Substitutions in an antibody against a bacterial S1 domain

The target is the S1 motif domain of polyribonucleotide nucleotidyltransferase from Elusimicrobium minutum. The site spans a face of its strands, a short helix and nearby loops, mixing hydrophobic and charged side chains.

Target sequence: NKIYKGKVVSIQPFGAFVELIPGKDGLLHISEIDKKRINKVEDVLKMGDIVEVKVVEIDNNGKVRLSRK

Starting antibody Fv: VH: QVQLVQSGAEVKKPGSSVKVSCKASGYTFIYYAIEWVRQAPGQGLEWMGIIYPANDYTDYNQRFKGRVTITADESTSTAYMELSSLRSEDTAVYYCARGDHFGEPGLDLWGQGTLVTVSS VL: DIVMTQTPLSLSVTPGQPASISCRSSQSLLNSRGHQLLHWYLQKPGQSPQLLIYEASLRFSGVPDRFSGSGSGTDFTLKISRVEAEDVGVYYCMQSVQPPHTFGQGTKLEIK

Computed backbone of the complex, before any changes:
């Protein structure tokens, strides 16, 4: 429905991959982490963090886009 | 229609600089990377660098050793590549391309290419 | 830098016959999420490159099913089950697992 808890499993310059269930992750794009501009993902997230996110899109290939805004 | 449209061909003298533009339309510009790839006449493809417009993070092929600068302007959905200290071997077609739409770099959309000719 | 080696560098194929192109990398292209970050492009004469296969085996939208990709680690293959005249051009593999992203030398496919 709305909010899921997930674990950060990868940090990249463009965002973080957040595991929602074992073997299934989504991309928390850097523009979706905070309403204010974020310069580096690692300034606000680190490996293993538990974050609350919502699913905003699932594309035709099953790739999941997440948001924390 | 989703597209990348590049600026027109240029003829430059050795030692000068060139700045090629790449205007994106039809998709959310800051969700994707823009990568730059060049191709000298009769040759293969050579990666130059990448920008993530959302935070202006860049990474460059060290082969160019500080001669390349990639920038993006979110307000116009346009990326730029500037190559300085031009030499004759920089004569090539320069392409911009979009990295895939979840931050994984498959280049699923390419500009039409910009021929830059460096001659004395 | 990850070195990408394509073989053969040139193919001449009778229409309707299969073709196979190999791409080998100097180190594994498997990322930490379990994906093979190897992609195949076709550059038709006079055109920009176009994506055919991404992540080693996934066919990009609109690409005919006669194109298939396989492989893992350091050894990858692009196959065309029945070559058609529109398939002429230069095929490139590319790795995106780490910068600088690197391409193979290209394989020119011609119809004989």
């Amino acid at each position: 429905n709305k909010i899921y808890k997930g674990k950060v499993v990868s940090i990249q310059p463009f965002g973080a991959f957040v595991e929602l269930i074992p073997g299934k992750d989504g991309l928390l794009h850097i523009s979706e982490i905070d309403k204010k501009r974020i310069n580096k993902v690692e300034d606000v997230l680190k490996m293993g963090d538990i974050v609350e996110v919502k699913v905003v899109e699932i594309d035709n290939n099953g790739k999941v886009r997440l948001s924390r805004k | 229609q989703v597209q990348l449209v590049q600026s027109g061909a240029e003829v430059k003298k050795p030692g000068s600089s060139v700045k090629v533009s790449c205007k994106a339309s039809g998709y959310t510009f800051i969700y994707y990377a823009i990568e730059w790839v060049r191709q000298a006449p009769g040759q293969g493809l050579e990666w130059m660098g990448i920008i993530y417009p959302a935070n202006d993070y860049t990474d460059y092929n060290q082969r160019f050793k500080g001669r390349v600068t990639i920038t993006a302007d979110e307000s116009t959905s346009t990326a730029y590549m500037e190559l300085s200290s031009l030499r004759s071997e920089d004569t090539a077609v320069y392409y911009c391309a979009r990295g895939d739409h979840f931050g994984e770099p498959g280049l699923d959309l390419w500009g039409q290419g910009t021929l830059v000719t460096v001659s004395s | 830098d990850i070195v990408m080696t394509q073989t053969p560098l040139s193919l001449s194929v009778t229409p309707g016959q299969p073709a196979s192109i190999s791409c080998r990398s100097s180190q594994s292209l498997l990322n930490s999420r379990g994906h093979q970050l190897l992609h195949w492009y076709l550059q038709k004469p006079g055109q920009s490159p176009q994506l055919l296969i991404y992540e080693a085996s996934l066919r990009f939208s609109g690409v005919p099913d006669r194109f298939s990709g396989s492989g893992s680690g350091t050894d990858f293959t692009l196959k065309i089950s029945r070559v058609e005249a529109e398939d002429v051009g230069v095929y490139y593999c590319m790795q995106s697992v780490q910068p600088p992203h690197t391409f193979g030398q290209g394989t020119k496919l011609e119809i004989k």

HC and LC mark the antibody's heavy and light chains, each numbered sequentially. Nothing here is measured, as the structures and all effects on binding are computed.

At the start, the first HC loop meets target His29, Glu32 and Arg65, while the second reaches target Pro13, Phe14, Arg37 and Asn39. The third lies against the strands around target Leu27 and Lys63. The LC touches target Phe17, Asp25, Asn61 and Lys63. Each variant is made from the best design so far and compared with it.

The first variant, with methionine in place of HC Glu104, scores about level with the starting design. In the third HC loop, the glutamate only grazes target Lys63, whereas methionine rests against it. Trading a negative charge for this packing brings no evident gain, so glutamate stays.

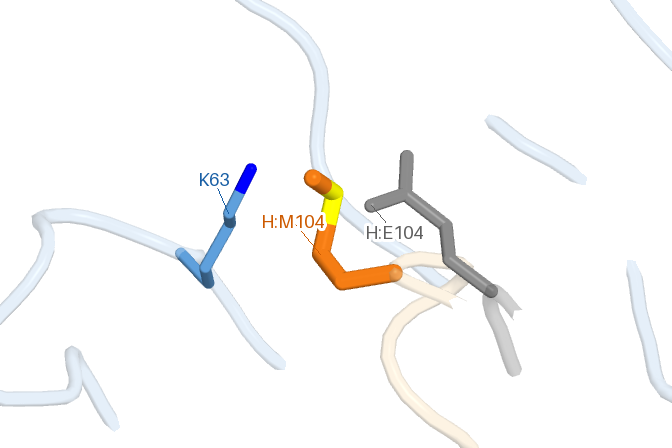
Methionine (orange) in place of HC Glu104 (gray), with target Lys63 (blue). Each close-up shows one of several predicted models, with close polar atoms joined by dashes; some don't hold up in repeat predictions, and the text doesn't count them.

Valine in place of HC Tyr57, in the second loop, also makes little difference to predicted binding. The tyrosine lies against target Pro13, which the shorter valine hardly reaches, and the backbone hydrogen bond from HC Ala54 to target Arg37 disappears. These losses seem tolerable, but the substitution is not kept.

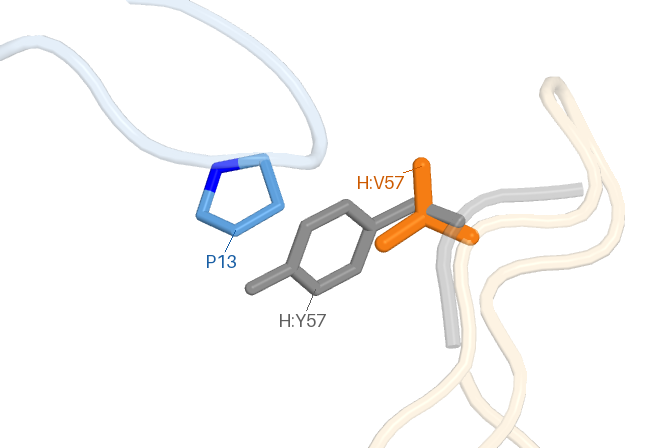
Valine in place of HC Tyr57, beside target Pro13.

With tryptophan in place of HC Phe102, the design again scores about the same. This third-loop phenylalanine nestles among target Leu27, Asp59, Lys63, Val64 and Arg65. Tryptophan keeps only Leu27 and Arg65, its broader ring perhaps making up for the rest. Phenylalanine remains.

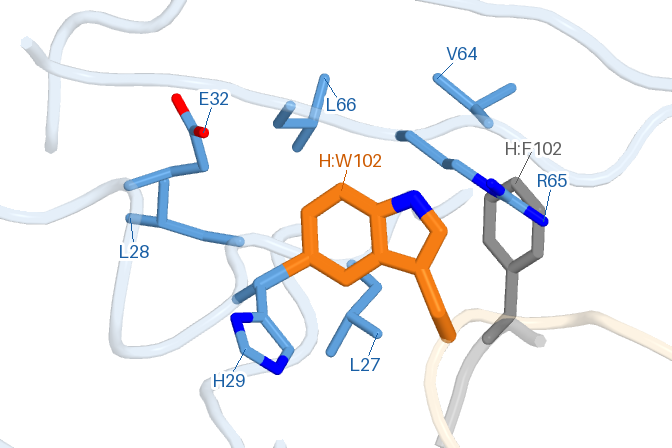
Tryptophan in place of HC Phe102, with target residues including Leu27, Val64 and Arg65.

Glycine in place of LC Arg33 gives a poorer predicted binder and is set aside. From the first LC loop, arginine leans on target Phe17 and forms a salt bridge with target Asp25. Glycine has no side chain to do either, which probably explains the drop, though HC Ala54 also loses its bond to target Arg37.

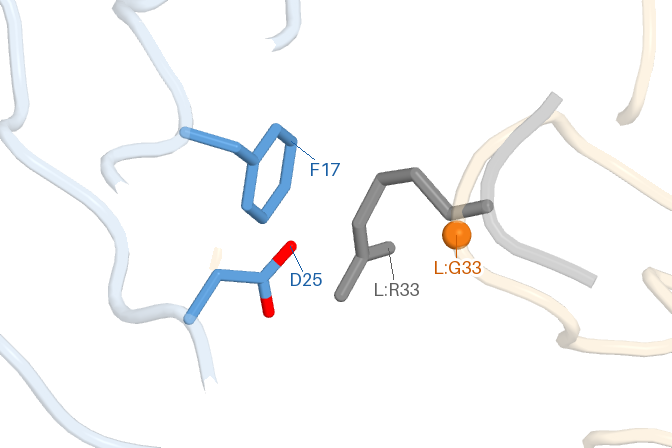
Glycine in place of LC Arg33, with target Phe17 and Asp25.

The next variant has arginine in place of HC Gly103 and methionine in place of HC Pro105, and it scores far above the starting design. Where the third-loop glycine only brushes target Phe14 and Leu27, arginine forms salt bridges with target Glu57 and Asp59 and a backbone hydrogen bond to target Lys63. It also comes near the like charge of target Arg65.

Neither residue at HC position 105 has a steady target contact, while HC Asn55 gains a backbone hydrogen bond to target Arg37. Pairing with the acidic patch is a plausible source of the gain, but methionine could contribute by changing the loop's shape. Both substitutions are carried forward.

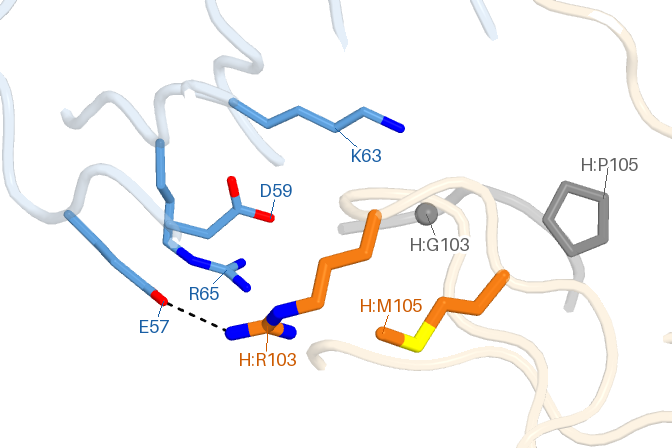
Arginine in place of HC Gly103 and methionine in place of HC Pro105, with the old binder laid onto the new pose near target Glu57, Asp59, Lys63 and Arg65.

Glutamate in place of HC Asp56, together with aspartate in place of LC Arg33, yields a far poorer predicted binder. The original residues form salt bridges with target Arg37 and Asp25, respectively. The variant cannot be placed reliably on the target, so its contacts are unknown. An aspartate facing target Asp25 would probably be repelled, but the effects of the two substitutions cannot be separated. Neither is kept.

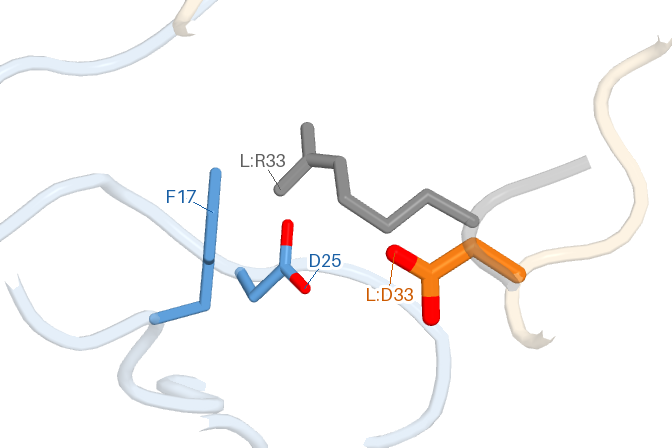
Aspartate in place of LC Arg33, with target Phe17 and Asp25.

Isoleucine in place of HC Tyr31, in the first loop, scores on a par with the best design so far. Tyrosine's hydrogen bond to target Glu32 gives way to nonpolar contact with target His29, and HC Ile30 loses its backbone bond to that histidine. Gains and losses appear to cancel, and tyrosine stays.

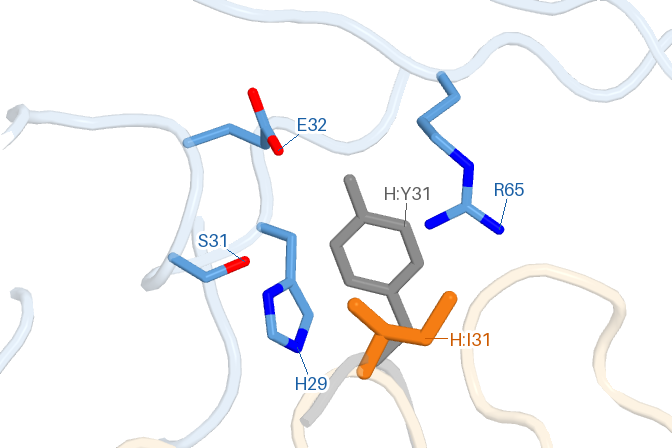
Isoleucine in place of HC Tyr31, with target His29, Ser31, Glu32 and Arg65.

Tryptophan in place of HC Tyr52 leaves predicted binding essentially unchanged. Either ring at this second-loop position covers target Pro13 and Phe14, suggesting that tyrosine is already large enough for this hydrophobic patch. HC Tyr31 picks up contact with target Arg65, but the variant is not adopted.

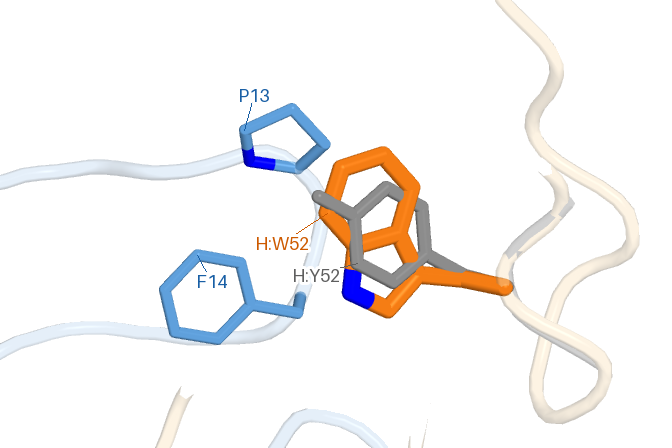
Tryptophan in place of HC Tyr52, beside target Pro13 and Phe14.

A variant with leucine in place of HC Arg103 scores far below the best design so far and is dropped. No dependable bound arrangement emerges for it. Being uncharged, leucine cannot reproduce the salt bridges to target Glu57 and Asp59. Since HC Met105 is still present, the result suggests that the arginine itself matters to this design.

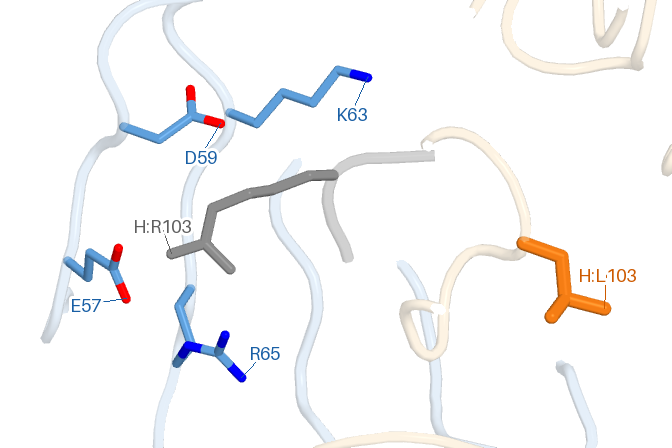
Leucine in place of HC Arg103, laid onto the earlier design's pose near target Glu57, Asp59, Lys63 and Arg65.

Isoleucine in place of HC Leu107 makes a better predicted binder, which becomes the best design so far. Neither side chain, near the end of the third loop, touches the target steadily. HC Tyr31 gains contact with target Arg65, but that also happens without benefit in the variant with tryptophan at HC position 52. The contacts therefore do not explain the gain, which might come from how the loop is supported.

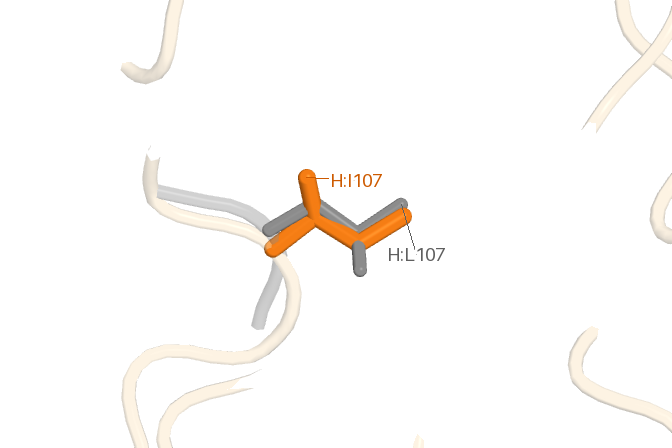
Isoleucine in place of HC Leu107, with no target residue close enough to be drawn.

With glycine in place of HC Ala54, the variant scores below the best design so far. In that design the second-loop alanine only skims target His29, Ile30, Ser31 and Arg37. Glycine makes a backbone hydrogen bond to target Arg37, and HC Ile30 gains contact with target Ser31, so the contacts do not account for the decline. Added loop flexibility may be the cost. Alanine is retained.

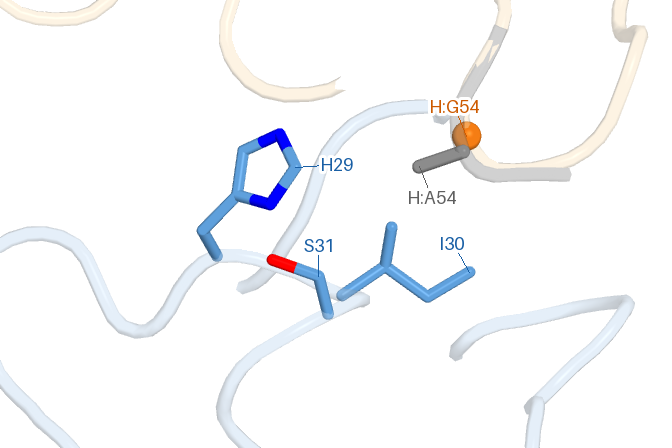
Glycine in place of HC Ala54, with target His29, Ile30 and Ser31.

Alanine in place of HC Tyr57 scores about even with the best design so far. Contact with target Pro13 vanishes, as does the hydrogen bond from HC Asn55 to that proline's backbone. Taken with the valine variant, this suggests that the ring contributes little, although it stays in the design.

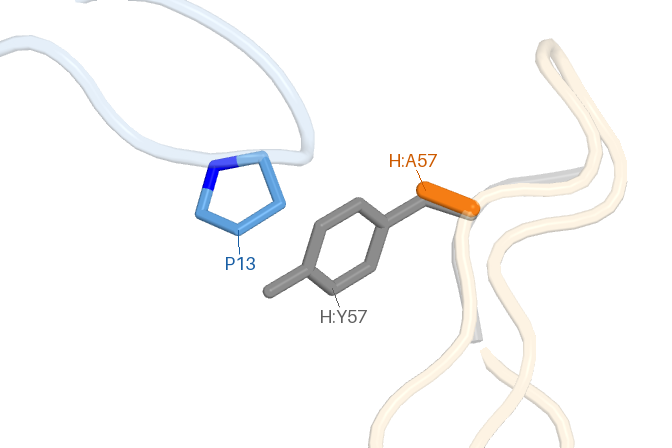
Alanine in place of HC Tyr57, with target Pro13.

Isoleucine in place of HC Tyr31 comes up again, now alongside HC Ile107, and predicted binding once more holds steady. Tyrosine here both bonds to target Glu32 and lies against target Arg65, while isoleucine settles on target His29. The position seems to accept either arrangement, and tyrosine is kept.

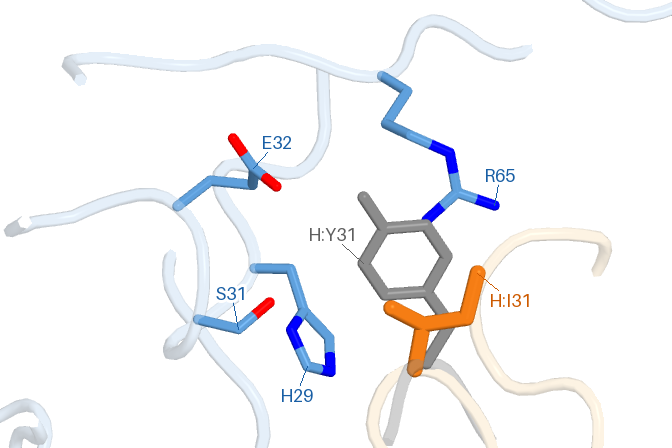
Isoleucine in place of HC Tyr31, near target His29, Ser31, Glu32 and Arg65.

Glutamine in place of HC Phe102 produces a far poorer predicted binder and is discarded. The ring contacts target Leu27, Glu57, Lys63, Val64 and Arg65, whereas glutamine reaches only target Phe14 and Leu27. Neighboring HC Arg103 loses its backbone bond to target Lys63, though it gains packing there and a salt bridge to target Asp59, and moves clear of target Arg65. Because tryptophan is tolerated earlier, this spot probably needs a broad hydrophobic surface that a flexible amide cannot supply.

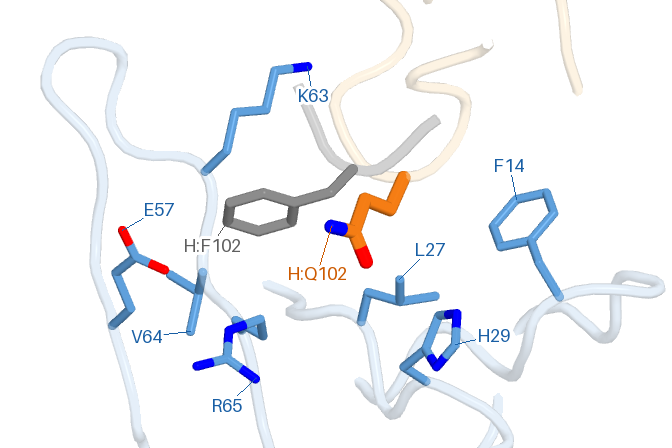
Glutamine in place of HC Phe102, with target residues including Phe14, Leu27, Lys63 and Arg65.

Histidine in place of LC Arg33 scores below the best design so far, so arginine stays. Histidine still lies against target Phe17, but offers target Asp25 a hydrogen bond instead of a salt bridge. New contact between HC Glu104 and target Lys63 does not make up the difference. Histidine is mostly neutral, which points to positive charge as the missing feature.

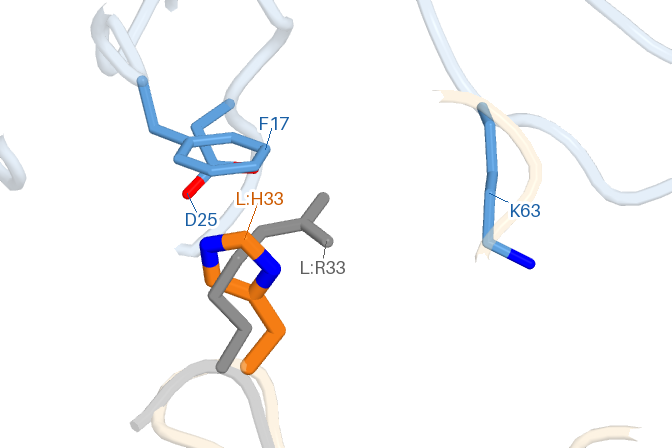
Histidine in place of LC Arg33, with target Phe17, Asp25 and Lys63.

The variant with glutamate in place of HC His101 scores above the best design so far and replaces it. Both residues at this third-loop position rest on target Phe14. Elsewhere, HC Ile30 gains contact with target Ser31, and HC Phe102 with target Asp59. The gain may reflect this closer fit or a general attraction to target Arg65, although the glutamate forms no salt bridge here.

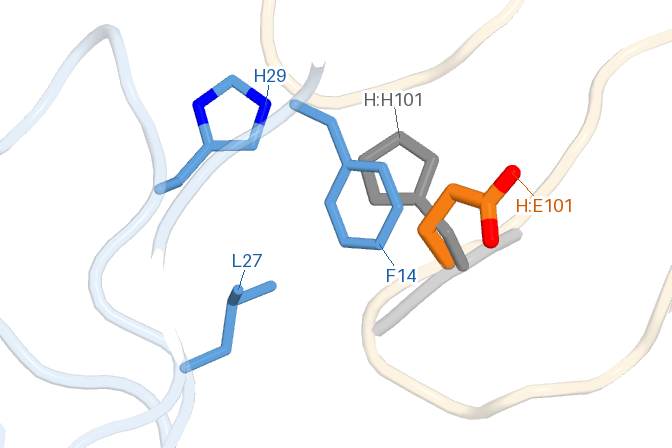
Glutamate in place of HC His101, with target Phe14, Leu27 and His29.

Arginine in place of HC Ala54, combined with glutamine in place of LC His35, gives a far poorer predicted binder, and neither is kept. Arginine retains the backbone bond that alanine now makes to target Arg37 and presses against target Ile30, Ser31 and Arg37. However, it brings positive charge close to Arg37, whose salt bridge with HC Asp56 is lost. In the first LC loop, glutamine gives up histidine's faint contact with target Lys63.

Other contacts shift too. HC Glu101 leaves target Phe14 for a salt bridge with target Arg65, and HC Ile30 leaves target Ser31, while HC Tyr31 and Phe102 gain target His29 and Phe17, respectively. Crowding and repulsion near target Arg37 are plausible causes of the decline, but the LC substitution may share responsibility.

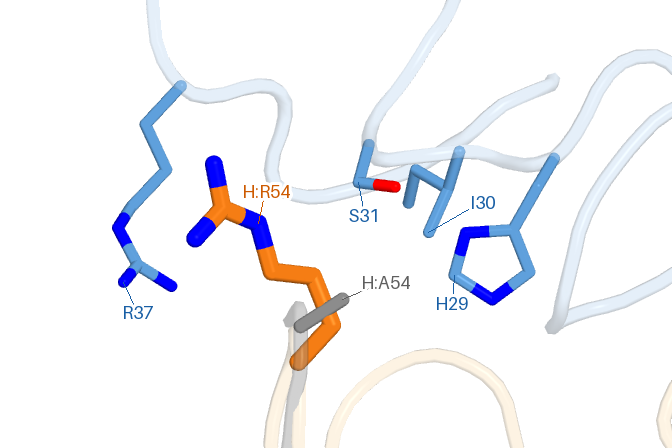
Arginine in place of HC Ala54, with target His29, Ile30, Ser31 and Arg37.

The best design overall carries glutamate in place of HC His101, arginine in place of HC Gly103, methionine in place of HC Pro105 and isoleucine in place of HC Leu107, all in the third HC loop. It is a far better predicted binder than the starting design, and its interface is modelled with confidence.

Final sequence: VH: QVQLVQSGAEVKKPGSSVKVSCKASGYTFIYYAIEWVRQAPGQGLEWMGIIYPANDYTDYNQRFKGRVTITADESTSTAYMELSSLRSEDTAVYYCARGDEFREMGIDLWGQGTLVTVSS VL: DIVMTQTPLSLSVTPGQPASISCRSSQSLLNSRGHQLLHWYLQKPGQSPQLLIYEASLRFSGVPDRFSGSGSGTDFTLKISRVEAEDVGVYYCMQSVQPPHTFGQGTKLEIK

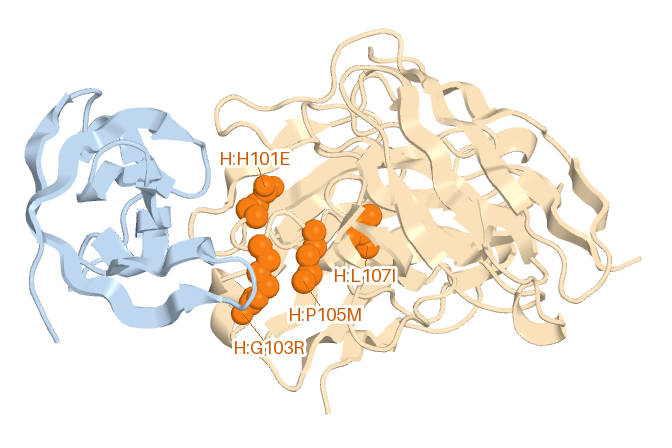
The final complex, with the target pale blue, the binder pale orange and side chains that differ from the start as orange spheres.

Against this target, the predictions favor an aromatic ring at HC 102, over target Leu27, and arginine at HC 103, facing the acidic patch at target Glu57. They also favor arginine at LC 33, where it both covers target Phe17 and pairs with target Asp25. Glutamate at HC 101 and isoleucine at HC 107 help for less clear reasons, while methionine at HC 105 is never tested alone. HC 52 accepts tyrosine or tryptophan, and HC 31 and 57 tolerate the smaller side chains tried.

The predictions argue against a polar replacement for the ring at HC 102, removing the positive charge at HC 103 or LC 33, and glycine at HC 54. With less certainty, because the evidence comes from paired substitutions, they favor keeping HC Asp56 opposite target Arg37 and avoiding a bulky positive side chain beside it.